# Changing a nanobody against a HicB antitoxin

The target is a type II toxin-antitoxin system HicB family antitoxin from an unclassified Bosea.

Target sequence: MPRVIALIHQSAGVFGISFPDFPGCLCSADSLDETLRRGTRALTRHVAAMVADGLAIPAPRPLAALRTAPDFAEDIAEAVRIVAVDLPVPEPRPFAPAGAARIGLGWH

Starting nanobody, numbered sequentially along the chain: QWQLVESGGGLVQAGGSLRLSCTASGFTLSDYNVGWYRQTAGNEREWVAFILKTGFTFYADSVKGRFTISRDNAKNTVYLQMNSLKPEDTAVYYCAATDDDGSAYPSLMRYWGQGTPVTVSS

Structure prediction before any mutation:
Amino acid sequence: MPRVIALIHQSAGVFGISFPDFPGCLCSADSLDETLRRGTRALTRHVAAMVADGLAIPAPRPLAALRTAPDFAEDIAEAVRIVAVDLPVPEPRPFAPAGAARIGLGWH
Amino acid sequence: QWQLVESGGGLVQAGGSLRLSCTASGFTLSDYNVGWYRQTAGNEREWVAFILKTGFTFYADSVKGRFTISRDNAKNTVYLQMNSLKPEDTAVYYCAATDDDGSAYPSLMRYWGQGTPVTVSS
């Protein structure tokens, strides 16, 4: 399961989470645990929306690669928490193997 | 009836600055997460910046350090200050708002403005 790096920042008693490889996947809450929980759900919804639009899901970069990217050096240095989250890959509509009786009901 | 109206777009030389405004009527914008998006011909809308109800701001990598999103709740308005503009910033800029939790992905936005064009010439 690929892992997605999340950055958690704090300002004025509020926590924000962002995902460098999924720009626009964002949330905030009043505690670190709630922010991480909501951020994980947000990533699932964000990826599902991308798949529904037919977009390719980017390969997430490991932390070592993000640290060498100049665009993220300050964000990483200022993060109060860095976590790795499993990339939620929506299950593809399964092609049932021959002999697996799967009634996705096709009408026929 | 609700409305979001963008303004402040135009033609500017590379290295210049513009300030875009997004004003809401018919609803209270401070109850919403608000974002700026941009679109070039033949491409999908790209998220640019987002300001959450909590005041947290986030930026796409391509605009970090150059663009600043802010909110003036008394004017029911969100701004995008664009500095050090480049020709690749040329696009139609849209504001959008959502009461949804946790994503600025375009299909998850509830309200959209009609867009304001920005052209950055060399």

All structures here are computed, and every effect on binding is a prediction that no experiment has tested.

## S103E

We begin in the nanobody's CDR3 with S103E, a change predicted to be harmless. Serine hydrogen-bonds to target H46, and the longer glutamate keeps that bond while also resting against the histidine. Binder L108 now meets target R45 as well. The extra contact brings no clear gain, so the starting sequence remains our parent, the design we build on.

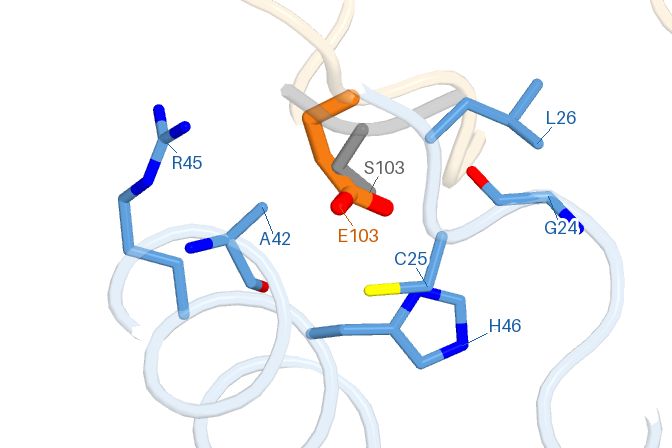
S103E beside target G24, L26, A42, R45 and H46, with the old side chain gray, the new one orange and the target blue. In every panel, a dashed line is a polar contact in that particular model; the text follows the consensus of the predictions, so the two can differ.

## Y32F and G102R

This design pairs Y32F in CDR1 with G102R in CDR3, and by the model it is about as likely to bind as the parent. Neither ring at 32 holds the target. Glycine 102 makes a backbone hydrogen bond to target L26, whereas arginine only grazes L26 and R45. New contacts from binder S107 to target D53 and binder L108 to target R45 may compensate. We keep the parent.

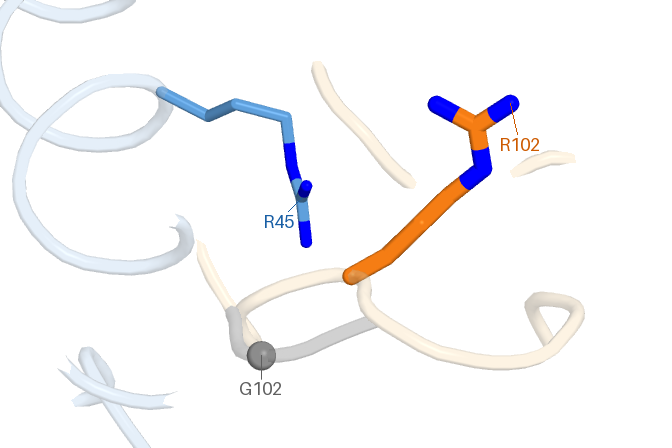
G102R near target R45, with the old binder superimposed on the new pose.

## F56M and S103Q

Now take F56M in CDR2 with S103Q. The pair is predicted to be harmless. Binder F56 lies across the target's strands, touching H9 through S11, V14 through G16, and S28. Methionine, also sizeable and nonpolar, covers much of that patch. Glutamine 103 gives up the bond to target H46, while binder S107 gains one to target D53. Neither change is carried forward.

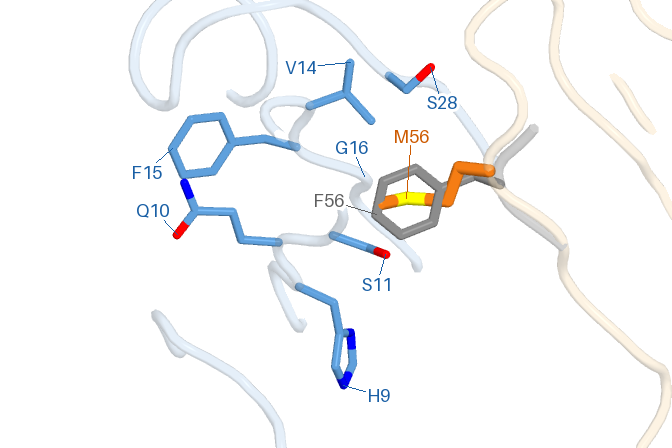
F56M against target H9 to S11, V14 to G16, and S28.

## F56I, A104H and Y105N

With F56I and the CDR3 changes A104H and Y105N, the nanobody is far less likely to bind, by the model. No reliable placement emerges, so we can only reason from the parent, which stays. There, binder A104 bonds backbone to backbone with target G24. Binder Y105 nestles among target H46, A49, M50, D53 and L55, hydrogen-bonding to D53. Removing two rings while enlarging the alanine plausibly disturbs both patches, but we cannot divide the blame.

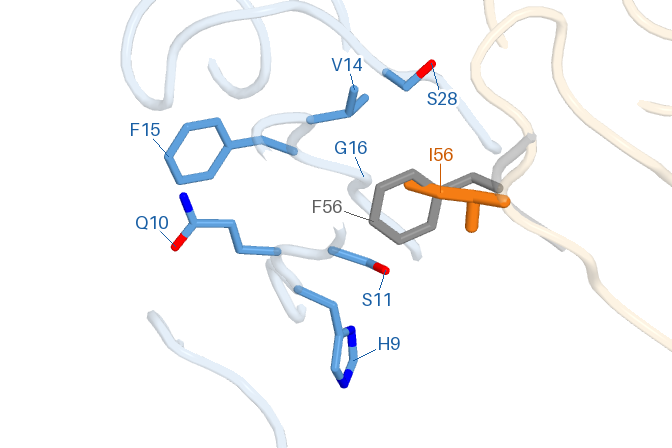
F56I with target H9 to S11, V14 to G16, and S28.

## F50L and T54F

Two CDR2 changes, F50L and T54F, are together predicted to be harmless. Leucine 50 touches target L26 just as phenylalanine does. At 54, the ring cannot make threonine's hydrogen bond to target S28, but it still leans on V14 and S28 and reaches A29. That looks like an even trade, and the parent stands.

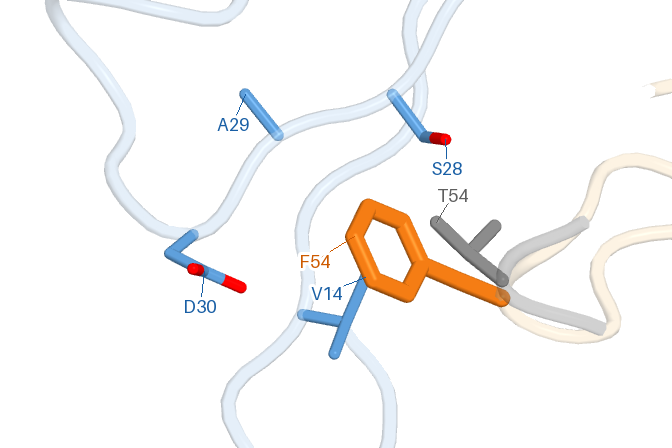
T54F next to target V14, S28, A29 and D30.

## F56M, D101Y and L108D

Here F56M joins D101Y and L108D in CDR3, and the combination is predicted to be harmful. Methionine now covers only target V14 through G16. Tyrosine 101 rests on target R38 without aspartate's salt bridge, although aspartate 108 gains a bridge to target R45. The backbone bond to target L26 passes from binder G102 to S103, and CDR2 loses contacts at target C27 and S28. Since an earlier design tolerates F56M, suspicion leans toward the CDR3 changes. We drop all three.

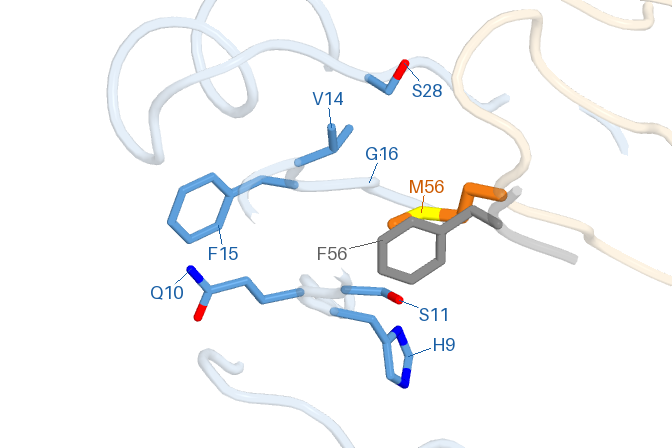
F56M in this design, facing target H9 to S11, V14 to G16, and S28.

## L52N, F56L and Y105V

Next come L52N and F56L in CDR2, with Y105V. By the model, this design is less likely to bind. Asparagine 52 swaps packing against target C27 and S28 for a hydrogen bond to S28. Leucine 56 reaches only target G16 and S28, and valine 105 only target H46 and A49. Binder D101 also loses its bridge to target R38. Thinner nonpolar coverage is a likely cause, and we stay with the parent.

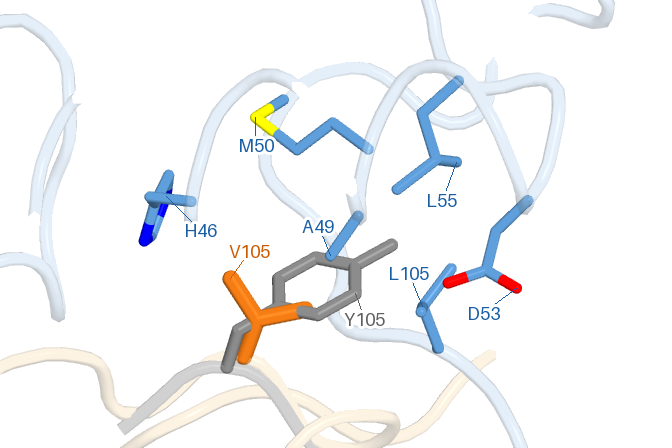
Y105V among target H46, A49, M50, D53 and L55.

## T54I and S103V

T54I and S103V replace two hydroxyl-bearing side chains with branched nonpolar ones, which is predicted to be harmful. Isoleucine 54 still touches target V14 and S28, without the hydrogen bond. Valine 103 exchanges the bond to target H46 for contact with A42 and a backbone bond to L26. Binder D101 loses its backbone bond to target R45. Earlier designs tolerate losing either hydroxyl, so the cost may come from losing both, or from valine rearranging the loop. Neither is kept.

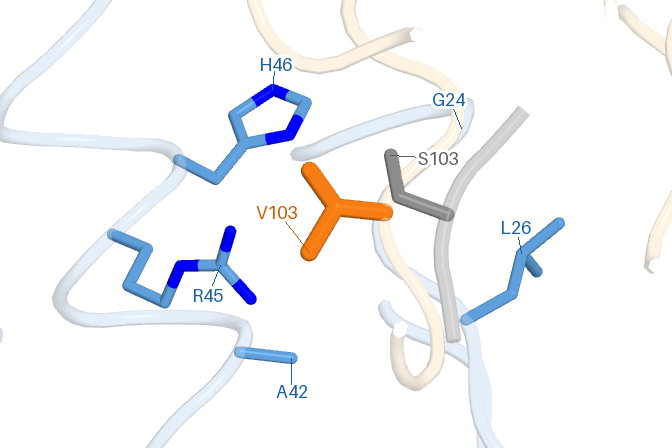
S103V surrounded by target G24, L26, A42, R45 and H46.

## D100E

What about D100E alone, in CDR3? It is predicted to be harmless. Both acids form a salt bridge with target R45, which suggests that this flexible arginine accommodates either length. With no clear gain, the parent keeps its aspartate.

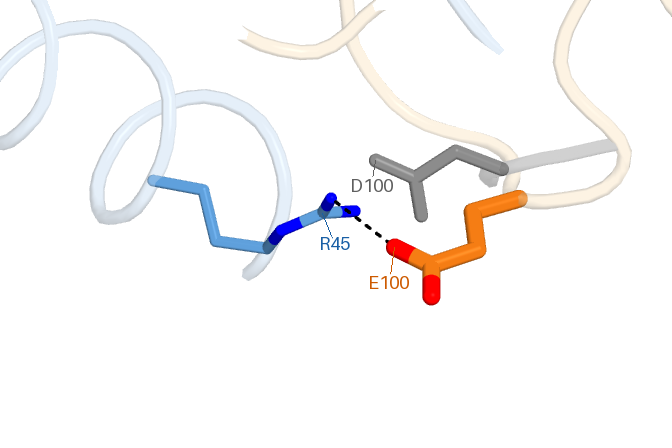
D100E opposite target R45.

## R110D

R110D reverses a charge in CDR3 and leaves the nanobody about as likely to bind, by the model. Neither residue has a lasting contact with the target. Elsewhere, binder D101 gains a salt bridge to target R41, and the framework's D61 stops touching target D71. The parent is unchanged.

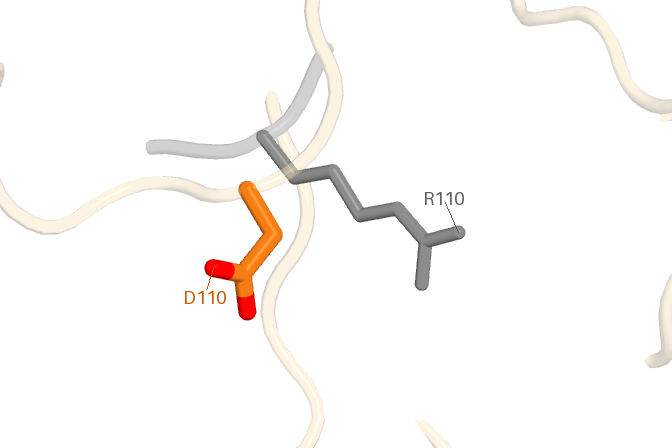
R110D, with no target residue near enough to draw.

## T98G, D99P and R110D

Now R110D comes with T98G and D99P, also in CDR3. This set is predicted to be helpful, and the design becomes our parent. None of these positions steadily touches the target, before or after. Binder D100 gains a backbone bond to target R38, and binder L108 settles against target R45, yet the bridges from D100 to R45 and from D101 to R38 disappear.

Those contacts don't explain the gain. Since R110D alone is neutral, flexible glycine and rigid proline may be reshaping the base of the loop, perhaps with its help.

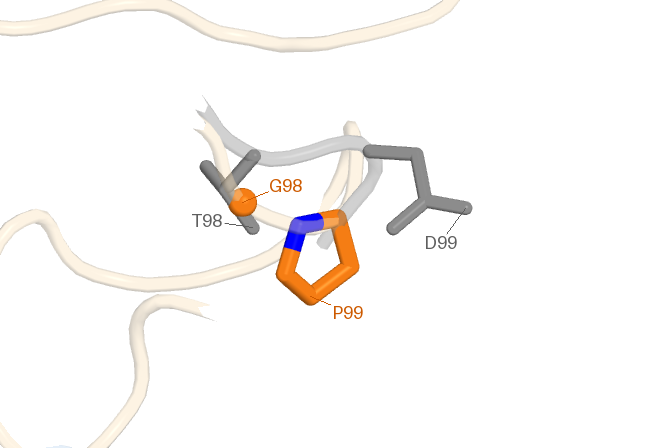
T98G and D99P, with no target residue close enough to show.

## F56W, D100G and Y105I

On this parent we try F56W, D100G and Y105I, and binding becomes less likely, by the model. Tryptophan 56, though larger, misses target V14 and F15. Glycine 100 loses the backbone bond to target R38, and isoleucine 105 lets go of target D53 and L55. The nanobody shifts, pulling its W47 off target L26 and its F58 off target G16 and I17. Nonpolar bulk apparently needs a matching shape, though no single change is isolated. We discard the set.

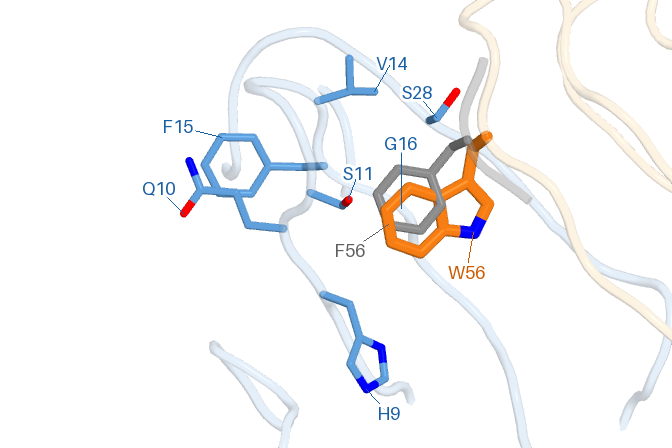
F56W over target H9 to S11, V14 to G16, and S28.

## L52F

The single CDR2 change L52F is predicted to be helpful. Leucine touches target C27 and S28; phenylalanine keeps both and extends to L26, while binder T54 reaches target A29. The broad ring probably covers this strand more fully, and the gain comes even though binder D100 loses its backbone bond to target R38. We carry F52 into the parent.

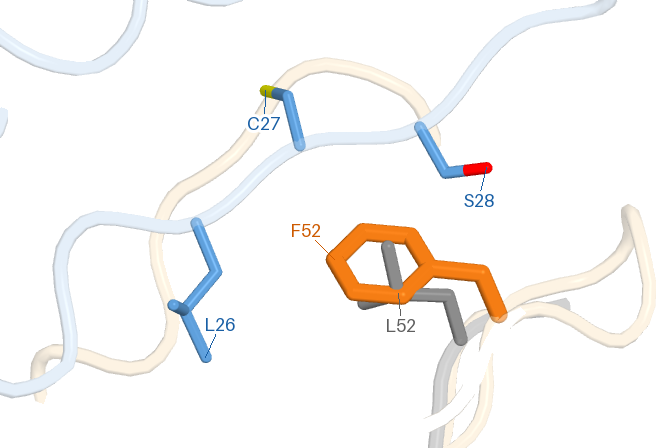
L52F along target L26, C27 and S28.

## N33D

In CDR1, N33D is predicted to be harmless. Neither the amide nor the acid stays in contact with the target, so the added charge has no direct partner there. The parent retains N33.

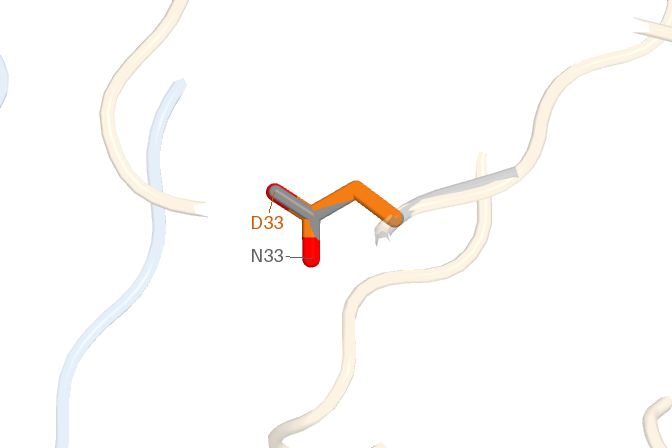
N33D, with no target residue within drawing range.

## F52L and F56R

F52L restores the leucine, and F56R puts a positive charge in CDR2. This design is far less likely to bind, by the model. Leucine 52 touches target L26 and C27 but misses S28. Arginine 56 hydrogen-bonds to target H9 and forms a salt bridge with D75, abandoning the rest of the strand patch. The nanobody moves, and its T54 loses target S28 while its W47 loses target L26. Undoing L52F presumably costs something, and the new polar contacts seem a poor substitute for the ring at 56. We keep the parent.

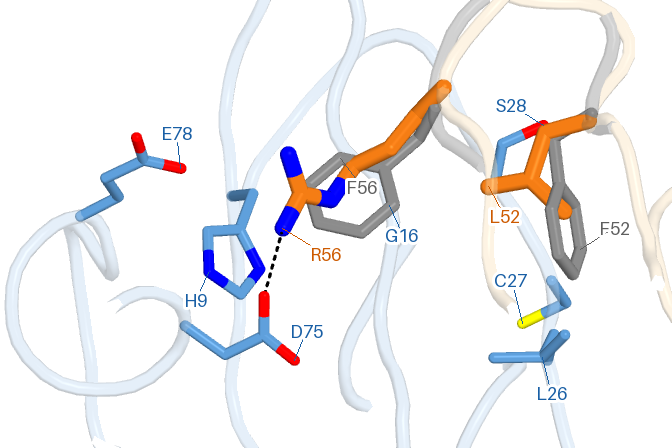
F56R and F52L near target H9, G16, L26 to S28, D75 and E78, with the old binder superimposed on the new pose.

## N33D and G102S

Here N33D is paired with G102S in CDR3. Together they are predicted to be helpful, and both are kept. Position 33 still has no steady contact. Glycine 102 skims target L26, C27 and A42, whereas serine just brushes R45. The pose adjusts: binder D100 gains a backbone bond to target R45, and binder D101 trades its bridge with R45 for packing and a bridge at target R38. Because N33D alone is neutral, serine probably repositions the loop, by itself or together with D33.

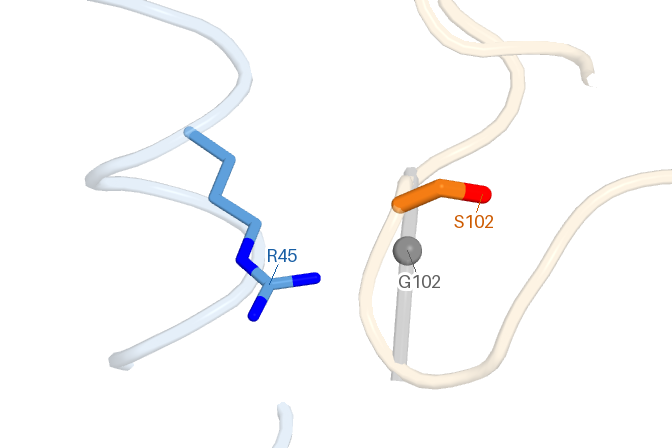
G102S close to target R45.

## What the target asks of a binder

That last design is the best overall. With N33D, L52F, T98G, D99P, G102S and R110D, it is far more likely to bind than the start, by the model, and its interface is confidently predicted.

Final sequence: QWQLVESGGGLVQAGGSLRLSCTASGFTLSDYDVGWYRQTAGNEREWVAFIFKTGFTFYADSVKGRFTISRDNAKNTVYLQMNSLKPEDTAVYYCAAGPDDSSAYPSLMDYWGQGTPVTVSS

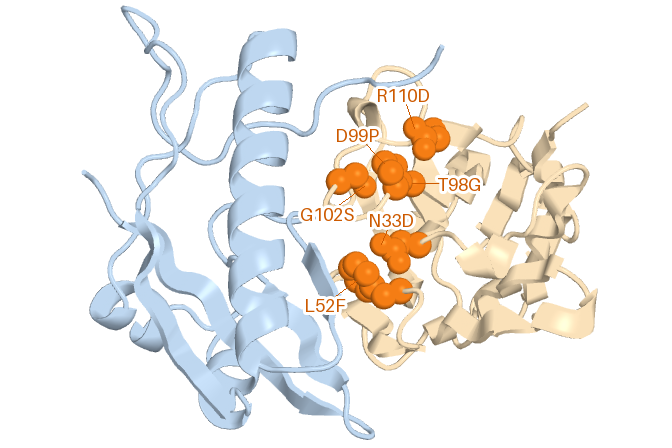
The whole final complex, with the target pale blue, the binder pale orange and side chains that differ from the start as orange spheres.

The predictions favor an aromatic CDR2 on the target's strands: binder F52 along L26 to S28, binder F56 over H9 to S11 and V14 to G16, and binder F58 on G16 to S18 and L26. The framework adds W47 against target G24 and L26, and K64 paired with target D75, although these two, like F58, are never varied.

On the helical side, they favor binder Y105, whose ring fits among target H46, A49, M50 and L55 while it hydrogen-bonds to D53. Acids at binder 100 and 101 suit target R38, R41 and R45, and binder A104 holds target G24 through its backbone. Changes that may shape CDR3 also count, even with little contact of their own.

As for what to avoid, every design replacing Y105 fares worse, as does every replacement of F56 except one with methionine, always alongside other changes. The predictions favor keeping both rings, keeping charge away from 56, and not putting branched nonpolar residues at 54 and 103 together.